User: The target is an ANR family transcriptional regulator from Pasteurellaceae.

Target sequence: MKQKLKDQVKFDRFKHFSEEAASLERKGDYKNASNAWSDASRNATNEINKKWCNNRADFCDRVAKKPF

Starting nanobody, numbered sequentially along the chain: EVQLLESGGGEVQPGGSLRLSCAASGFTLSRYYMSWYRQAPGKQREWVSTIFDNGGTLYAESVKGRFTISRDNAKNTLYLQMSSLRAEDTAVYYCAKLPGYSLPDDPEPASWGQGTLVTVKP

Computed backbone of the complex, before any changes:
Amino acid sequence: MKQKLKDQVKFDRFKHFSEEAASLERKGDYKNASNAWSDASRNATNEINKKWCNNRADFCDRVAKKPF
Amino acid sequence: EVQLLESGGGEVQPGGSLRLSCAASGFTLSRYYMSWYRQAPGKQREWVSTIFDNGGTLYAESVKGRFTISRDNAKNTLYLQMSSLRAEDTAVYYCAKLPGYSLPDDPEPASWGQGTLVTVKP
């Protein structure tokens, strides 16, 4: 019973951060998008979503650091 | 225009192998997250595997250890090597170009192919 509530809260936080990350990325705010993808990864409820978010955080970090 | 053309499907015995191909045109395949999805009759489309722009790979649990996603950047072609095939792998397989900020269980990939049928006979 309490485990199902904890899983729901963790999934709700994951959804919040992944949606925030996508929004920031669309705006070109790659530094903040990278941080949001990392927060989503910390709240991922399965390994697929965790690896996805980690790879996207790394992508956003690379783009944020490259000079134009 | 973006085009994705799947091929290599067919009938196979359980335990058999097939290699699917997806020829891409209109974009550089290695700059995107590229995925395989599949849809069995009467079921929703499900994610199978992704290759990231950096070359890393990810698999659905149901296919891990049996399927290998790969690409040939010179040919702009995505592959799915399937082995140890089972009846539950019977489906139309779709190649997909993803925007990257969409999660794999989001049904909105940027572009889809028309699919190639894989039938694993019981």

All structures and outcomes here are computed predictions, not measurements.

I'm thinking about P99→G + G100→F for the binder. Worth it?

Advisor: Probably not; binding is predicted to fall. In the binder's CDR3, P99 grazes target R56 and G100 makes a backbone hydrogen bond to target W52. The variant has no reliable pose to explain the loss. The starting design remains the template, the best so far, on which mutations are made.

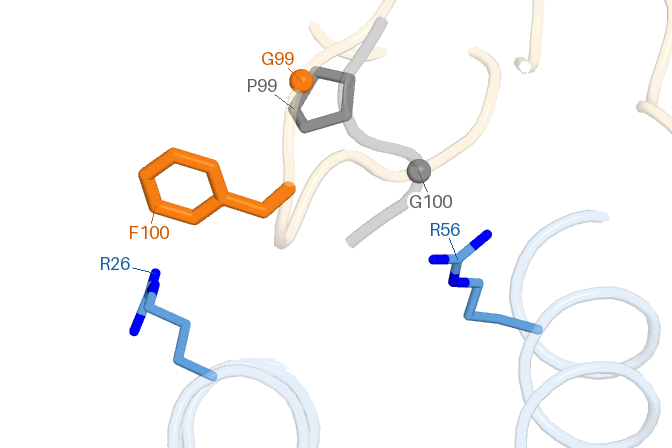
P99→G + G100→F overlaid on the template pose near target R26 and R56, with old side chains gray, new ones orange and target residues blue. Only one of the repeated predictions is pictured each time, with dashes for its possible hydrogen bonds; the text goes by what most predictions agree on, which may be fewer bonds.

User: Tell me what F52→Q + Y101→I does to affinity.

Advisor: It lowers predicted affinity. Binder F52 rests against target W52 and N55, and binder Y101 against target A22, E25 and R26. Removing both rings may cost packing, though the new contacts are uncertain.

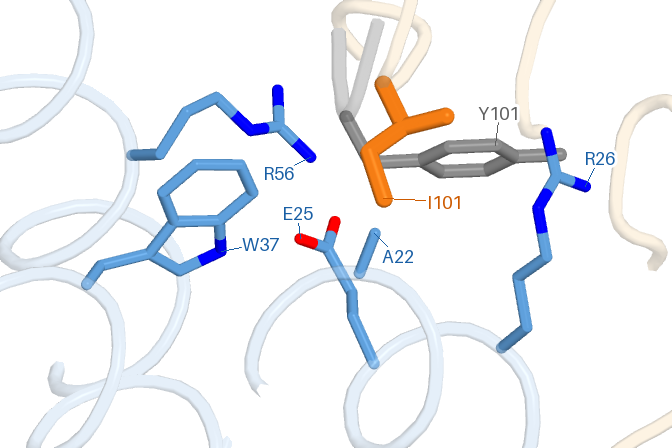
Y101→I beside target A22, E25 and R26.

User: Is D53→F + Y101→F + P104→Y going to bind worse?

Advisor: Yes, it is predicted to. Phenylalanine cannot keep binder D53's salt bridge to target R62, which is one plausible cause. The other mutations alter side chains facing target E25 and W52, and no dependable pose separates their effects.

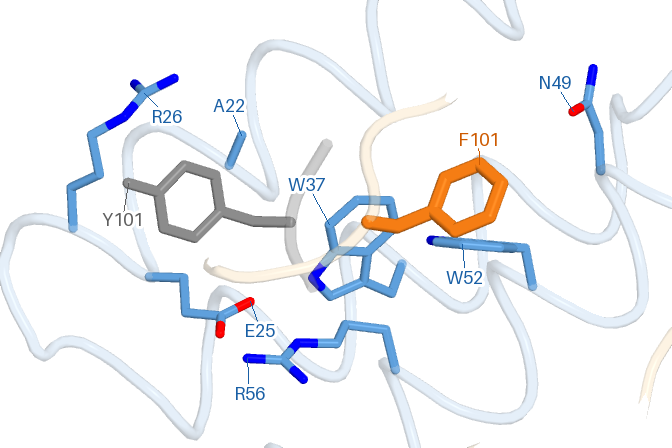
Y101→F overlaid on the template pose near target A22, E25 and R26.

User: What's the binding verdict on G100→F + Y101→G?

Advisor: Favorable: stronger binding is predicted, and this becomes the template. The aromatic ring effectively moves back one position. Binder residue 100 trades its backbone hydrogen bond to target W52 for packing against target E25 and F59, while residue 101 trades its packing for a backbone hydrogen bond to E25. Binder Y33 gains contact with target N55, and binder L103 leaves target F14. Since G100→F loses alongside P99→G, the ring may need the room or flexibility of G101.

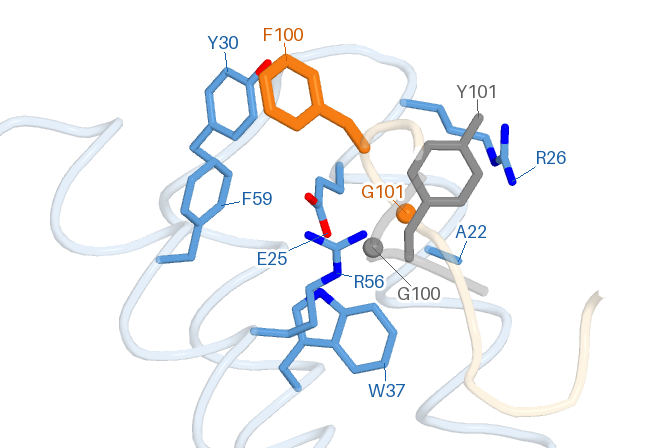
G100→F + Y101→G among target E25, R26 and F59.

User: Would Y33→H + S102→T + P104→D be preferred over the template?

Advisor: No, the template is predicted to bind far better. Binder Y33, in CDR1, lies against target N55, R56 and F59, while binder S102 and P104 meet target W52. A smaller ring and a charge beside tryptophan may fit poorly, but the variant's placement is unresolved.

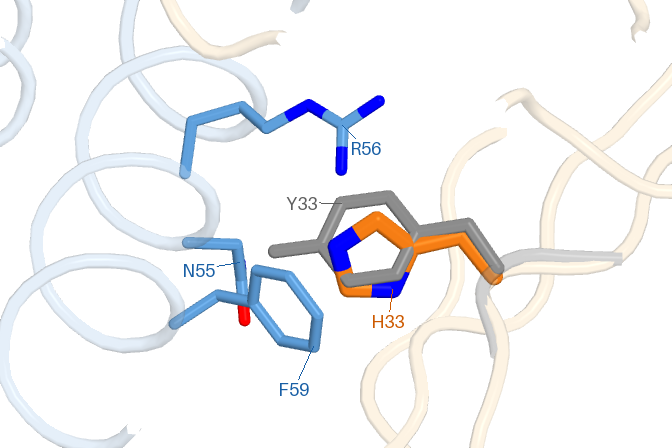
Y33→H overlaid on the template pose near target N55, R56 and F59.

User: Is Y33→R + F52→Y worth making?

Advisor: Probably not; a large drop in binding is predicted. Both binder positions contact target N55 in the template. Arginine at 33 could be repelled by target R56, although there is no trustworthy pose to check.

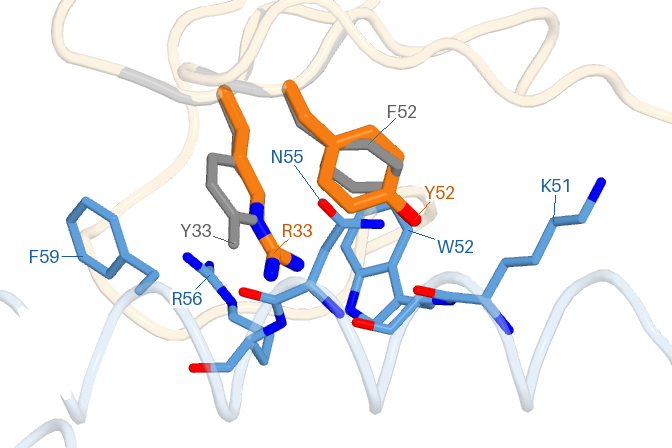
Y33→R + F52→Y overlaid on the template pose near target W52, N55 and R56.

User: What does R31→Y + T50→L do to affinity?

Advisor: It sharply lowers predicted affinity. Binder R31 only brushes target F59, while binder T50, in CDR2, sits against target W52. Leucine might crowd that tryptophan, but the new geometry is uncertain.

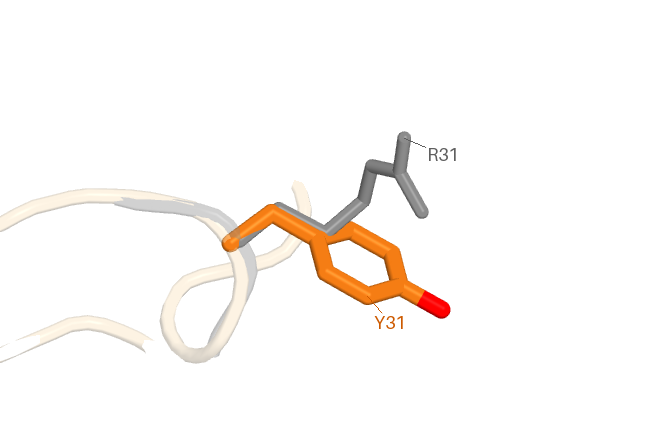
R31→Y overlaid on the template pose, with no target residue close enough to draw.

User: Will Y33→F + F52→M bind worse?

Advisor: Yes, far worse in the prediction, with no settled pose. Binder residue 33 loses the hydroxyl that can hydrogen-bond to the target backbone at N55 and R56, and binder residue 52 loses its ring against target W52 and N55. Neither can be blamed alone.

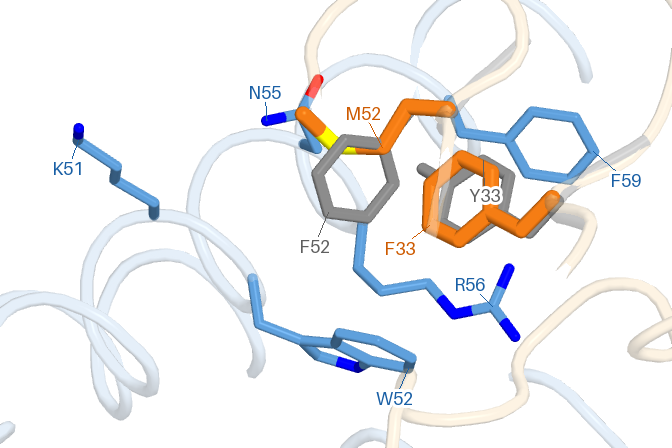
Y33→F + F52→M overlaid on the template pose near target W52, N55 and R56.

User: What's the verdict on T50→M + P104→L?

Advisor: Unfavorable: much weaker binding is expected. Both binder positions touch target W52 in the template, so enlarging them together may overfill that space. The variant cannot be placed reliably.

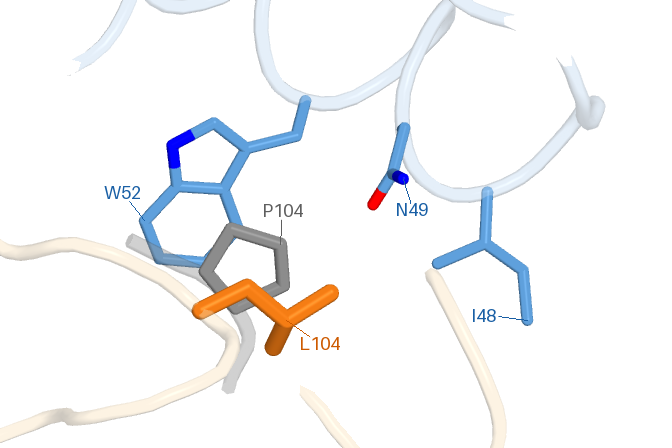
P104→L beside target I48, N49 and W52.

User: Would Y59→F + F100→Y + S102→G beat the template?

Advisor: No, the template's predicted binding is far stronger. Binder Y59 skims target I48, binder F100 meets target E25 and F59, and binder S102 makes a backbone hydrogen bond to target W52. An added hydroxyl at 100 or a looser loop could hurt, but no clear pose emerges.

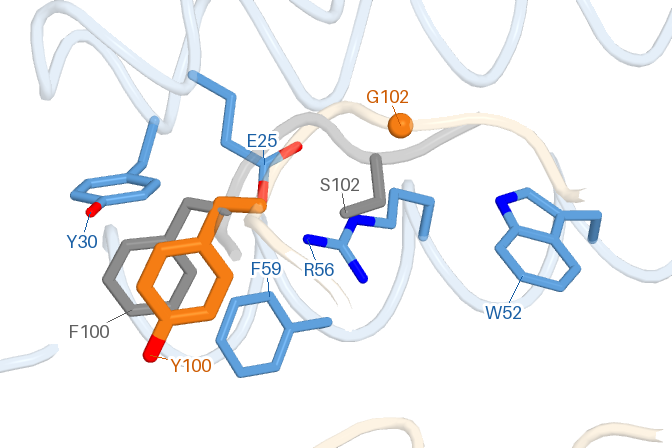
F100→Y + S102→G near target E25, W52 and F59.

User: I'm considering F100→K + L103→W. Worth it?

Advisor: Probably not; binding is predicted to fall steeply. Lysine removes the binder's ring against target F59, and tryptophan adds bulk where binder L103 meets target S18. Without a credible pose, either remains a possible cause.

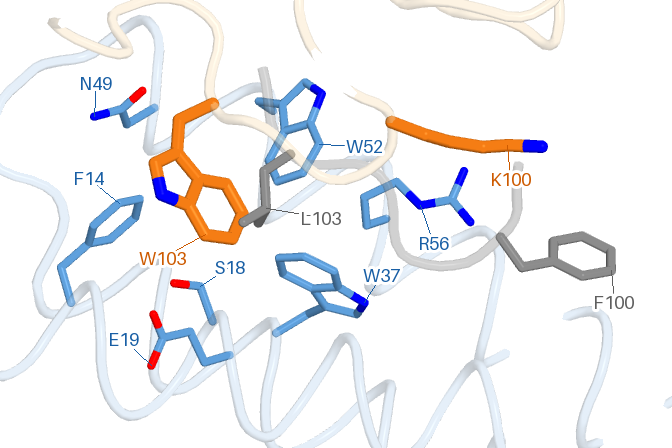
F100→K + L103→W near target S18, W52 and R56.

User: Tell me how L98→N + F100→L + L103→Y affects affinity.

Advisor: It greatly lowers computed affinity. The binder's leucine against target W52 turns polar, its ring against target F59 disappears, and its side chain by target S18 grows. Poorer nonpolar packing is plausible, though the resulting contacts are unknown.

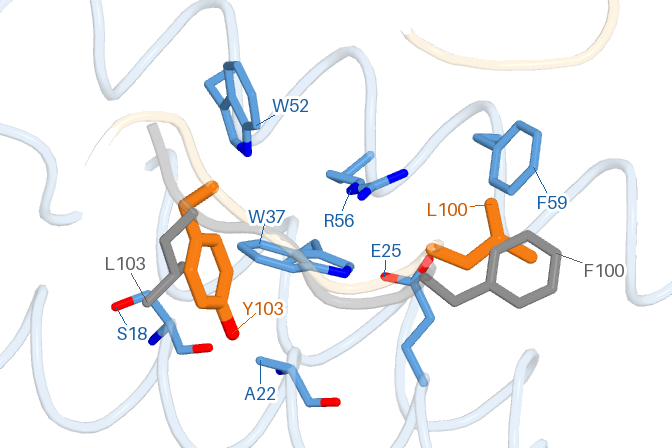
F100→L + L103→Y overlaid on the template pose near target S18, E25 and F59.

User: Is Y33→F + P99→G + P104→L going to bind worse?

Advisor: No, it is predicted to bind far better, and it becomes the template. Binder F33 gives up tyrosine's hydrogen bonds but keeps its packing against target N55, R56 and F59 and adds W52. Binder G99 retains the backbone hydrogen bond to target R56, and binder L104 still meets target W52.

Elsewhere, binder Y32 reaches target F68 and binder F52 and T57 engage target K51, while binder F52 and S102 release target W52. Each mutation also appears in an earlier losing design, so context seems to matter. A more flexible CDR3 may let the nonpolar side chains settle together.

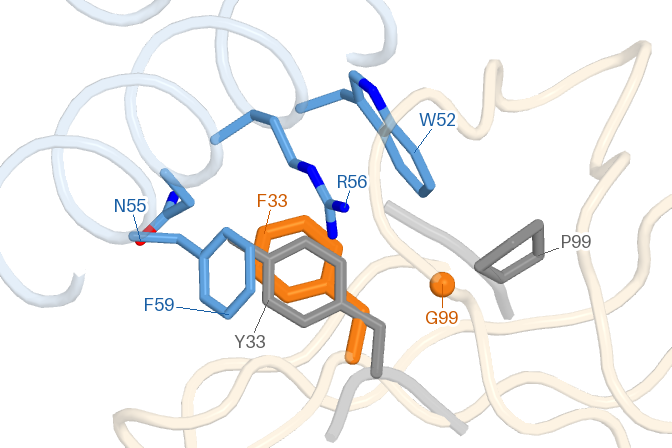
Y33→F + P99→G beside target W52, N55, R56 and F59.

User: What's the binding verdict on F33→L + L104→P?

Advisor: Unfavorable: far weaker predicted binding, with no convincing pose. Both mutations shrink binder side chains touching target W52. Leucine may also fail to span target N55, R56 and F59 as the ring does.

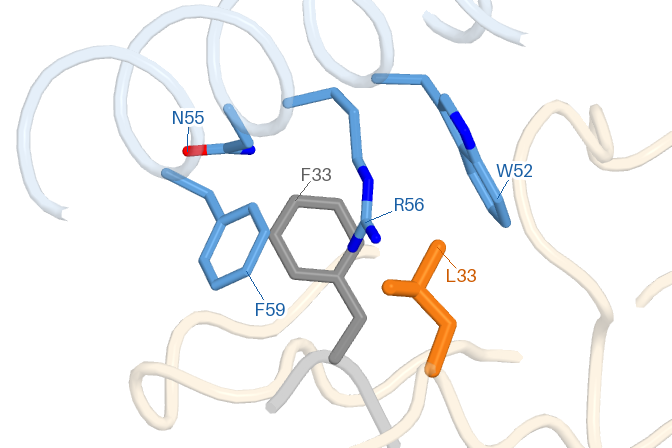
F33→L beside target W52, N55, R56 and F59.

User: Would R31→K + D53→P + Y59→E be preferred over the template?

Advisor: No, the template is expected to bind far better. There, binder R31 lies against target F68, binder D53 touches target F59 and pairs with R62, and binder Y59 grazes target I48. Proline removes the salt bridge and may distort CDR2, though the variant's arrangement is unclear.

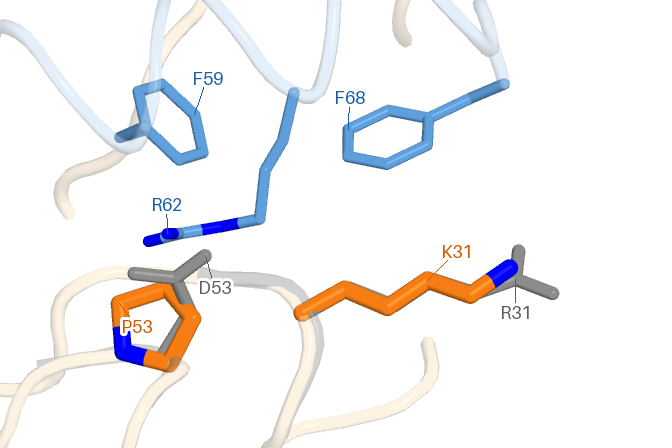
R31→K + D53→P overlaid on the template pose near target F59, R62 and F68.

User: How about T50→V + L104→I + P109→W? Worth it?

Advisor: Probably not; binding is predicted to fall. Binder V50 and I104 preserve contact with target W52, and binder W109 turns a glancing contact with target R26 into packing. However, binder F52 and T57 both lose target K51, which may outweigh that gain.

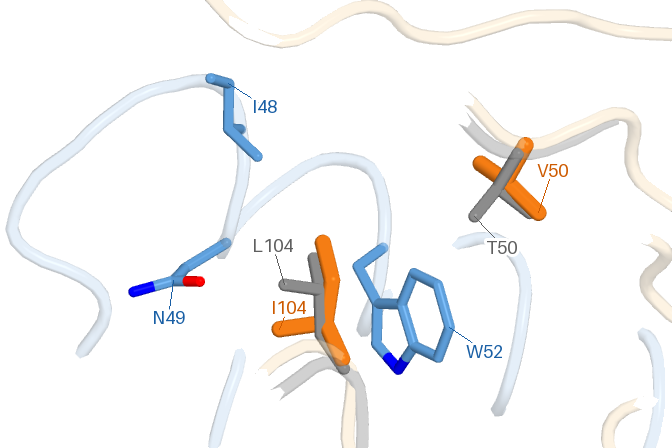
T50→V + L104→I near target I48, N49 and W52.

User: What does G101→H + L104→P + P109→N do to affinity?

Advisor: It lowers modelled affinity substantially. Binder H101 contacts target A22 and hydrogen-bonds to R26, replacing glycine's backbone bonds to target E25 and R26. Binder P104 still meets target W52, while binder N109 has no stable partner. Binder F52 and S102 regain target W52, but binder L58 loses it, and binder F100 loses target Y30 and V63. A side chain at 101 may displace the neighboring ring, though that mutation is not isolated.

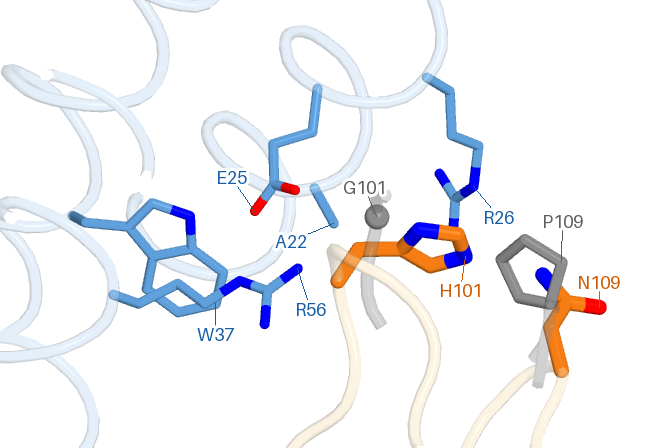
G101→H + P109→N near target A22, E25 and R26.

User: Will F33→Y + G101→Y bind worse?

Advisor: Yes, far worse by prediction. Restoring both binder tyrosines adds a hydroxyl near target N55 and R56, and bulk where glycine bonds to target E25 and R26. Binder Y101 might crowd F100, but no firm pose supports that.

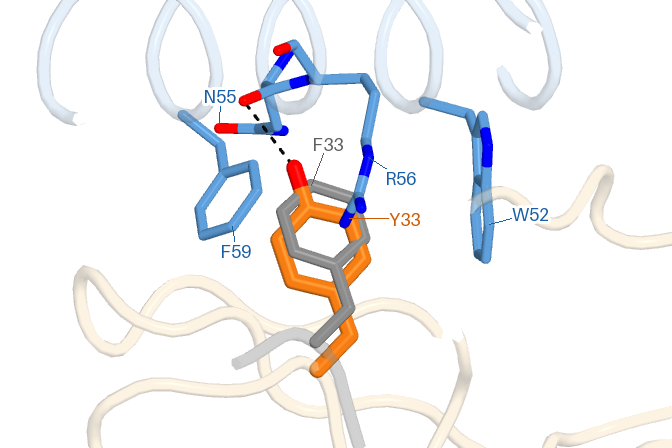
F33→Y beside target W52, N55, R56 and F59.

User: What's the verdict on T50→G + Y59→N?

Advisor: Unfavorable: much weaker binding is predicted. Binder G50 loses threonine's contact with target W52, while binder residue 59 still only brushes target I48. Binder R31 and Y32 leave target F68, and binder F33 leaves target N55. New contacts from binder F52 to target W52 and binder L103 to target E19 apparently do not compensate. T50 may help hold the binder in position.

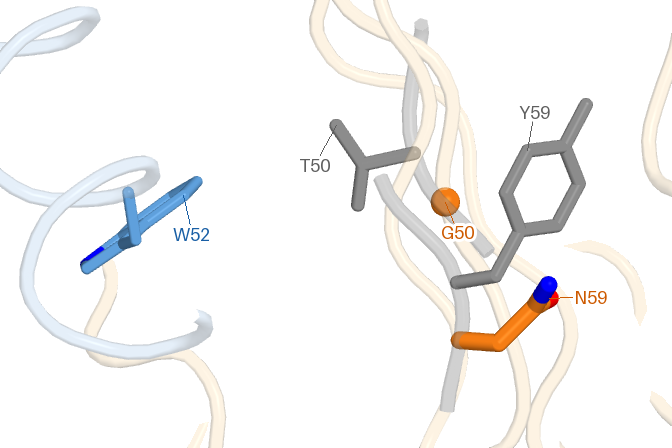
T50→G + Y59→N with target W52.

User: Which design comes out best, and what does this target want?

Advisor: The best carries Y33→F + P99→G + G100→F + Y101→G + P104→L. Its interface is confidently modelled, and it is predicted to bind far better than the start.

Final sequence: EVQLLESGGGEVQPGGSLRLSCAASGFTLSRYFMSWYRQAPGKQREWVSTIFDNGGTLYAESVKGRFTISRDNAKNTLYLQMSSLRAEDTAVYYCAKLGFGSLLDDPEPASWGQGTLVTVKP

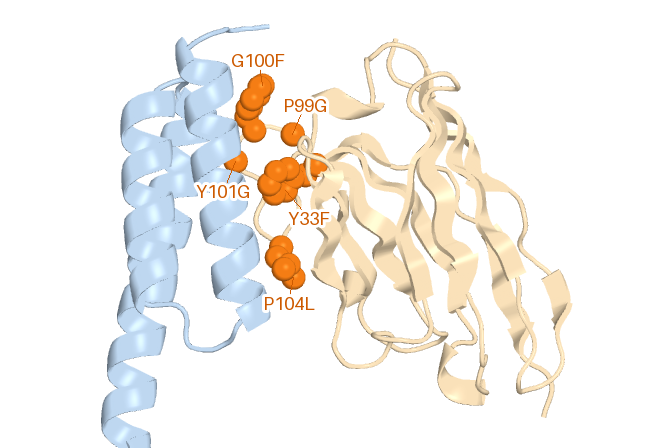
The final complex, with the target pale blue, the binder pale orange and side chains that differ from the start as orange spheres.

The predictions favor close, mostly nonpolar packing around target W52, supplied by binder F33, T50, L58, L98 and L104. In CDR3 they favor a phenylalanine flanked by glycines: binder F100 reaches target E25, Y30, F59, V63 and F68, while binder G99 makes a backbone hydrogen bond to target R56 and binder G101 does so to target E25 and R26.

Around this core, the favored design keeps an acidic binder D53 opposite target R62, a polar binder N54 at target N55, binder F52 and T57 at target K51, and binder R31 and Y32 against target F68.

Designs that replace the ring at binder position 33 with histidine, arginine or leucine, put a large side chain back at 101, or change binder T50, F52, D53 or F100 are all predicted to bind worse. Every design changes several residues together, so these preferences apply to combinations and do not establish any single mutation's effect.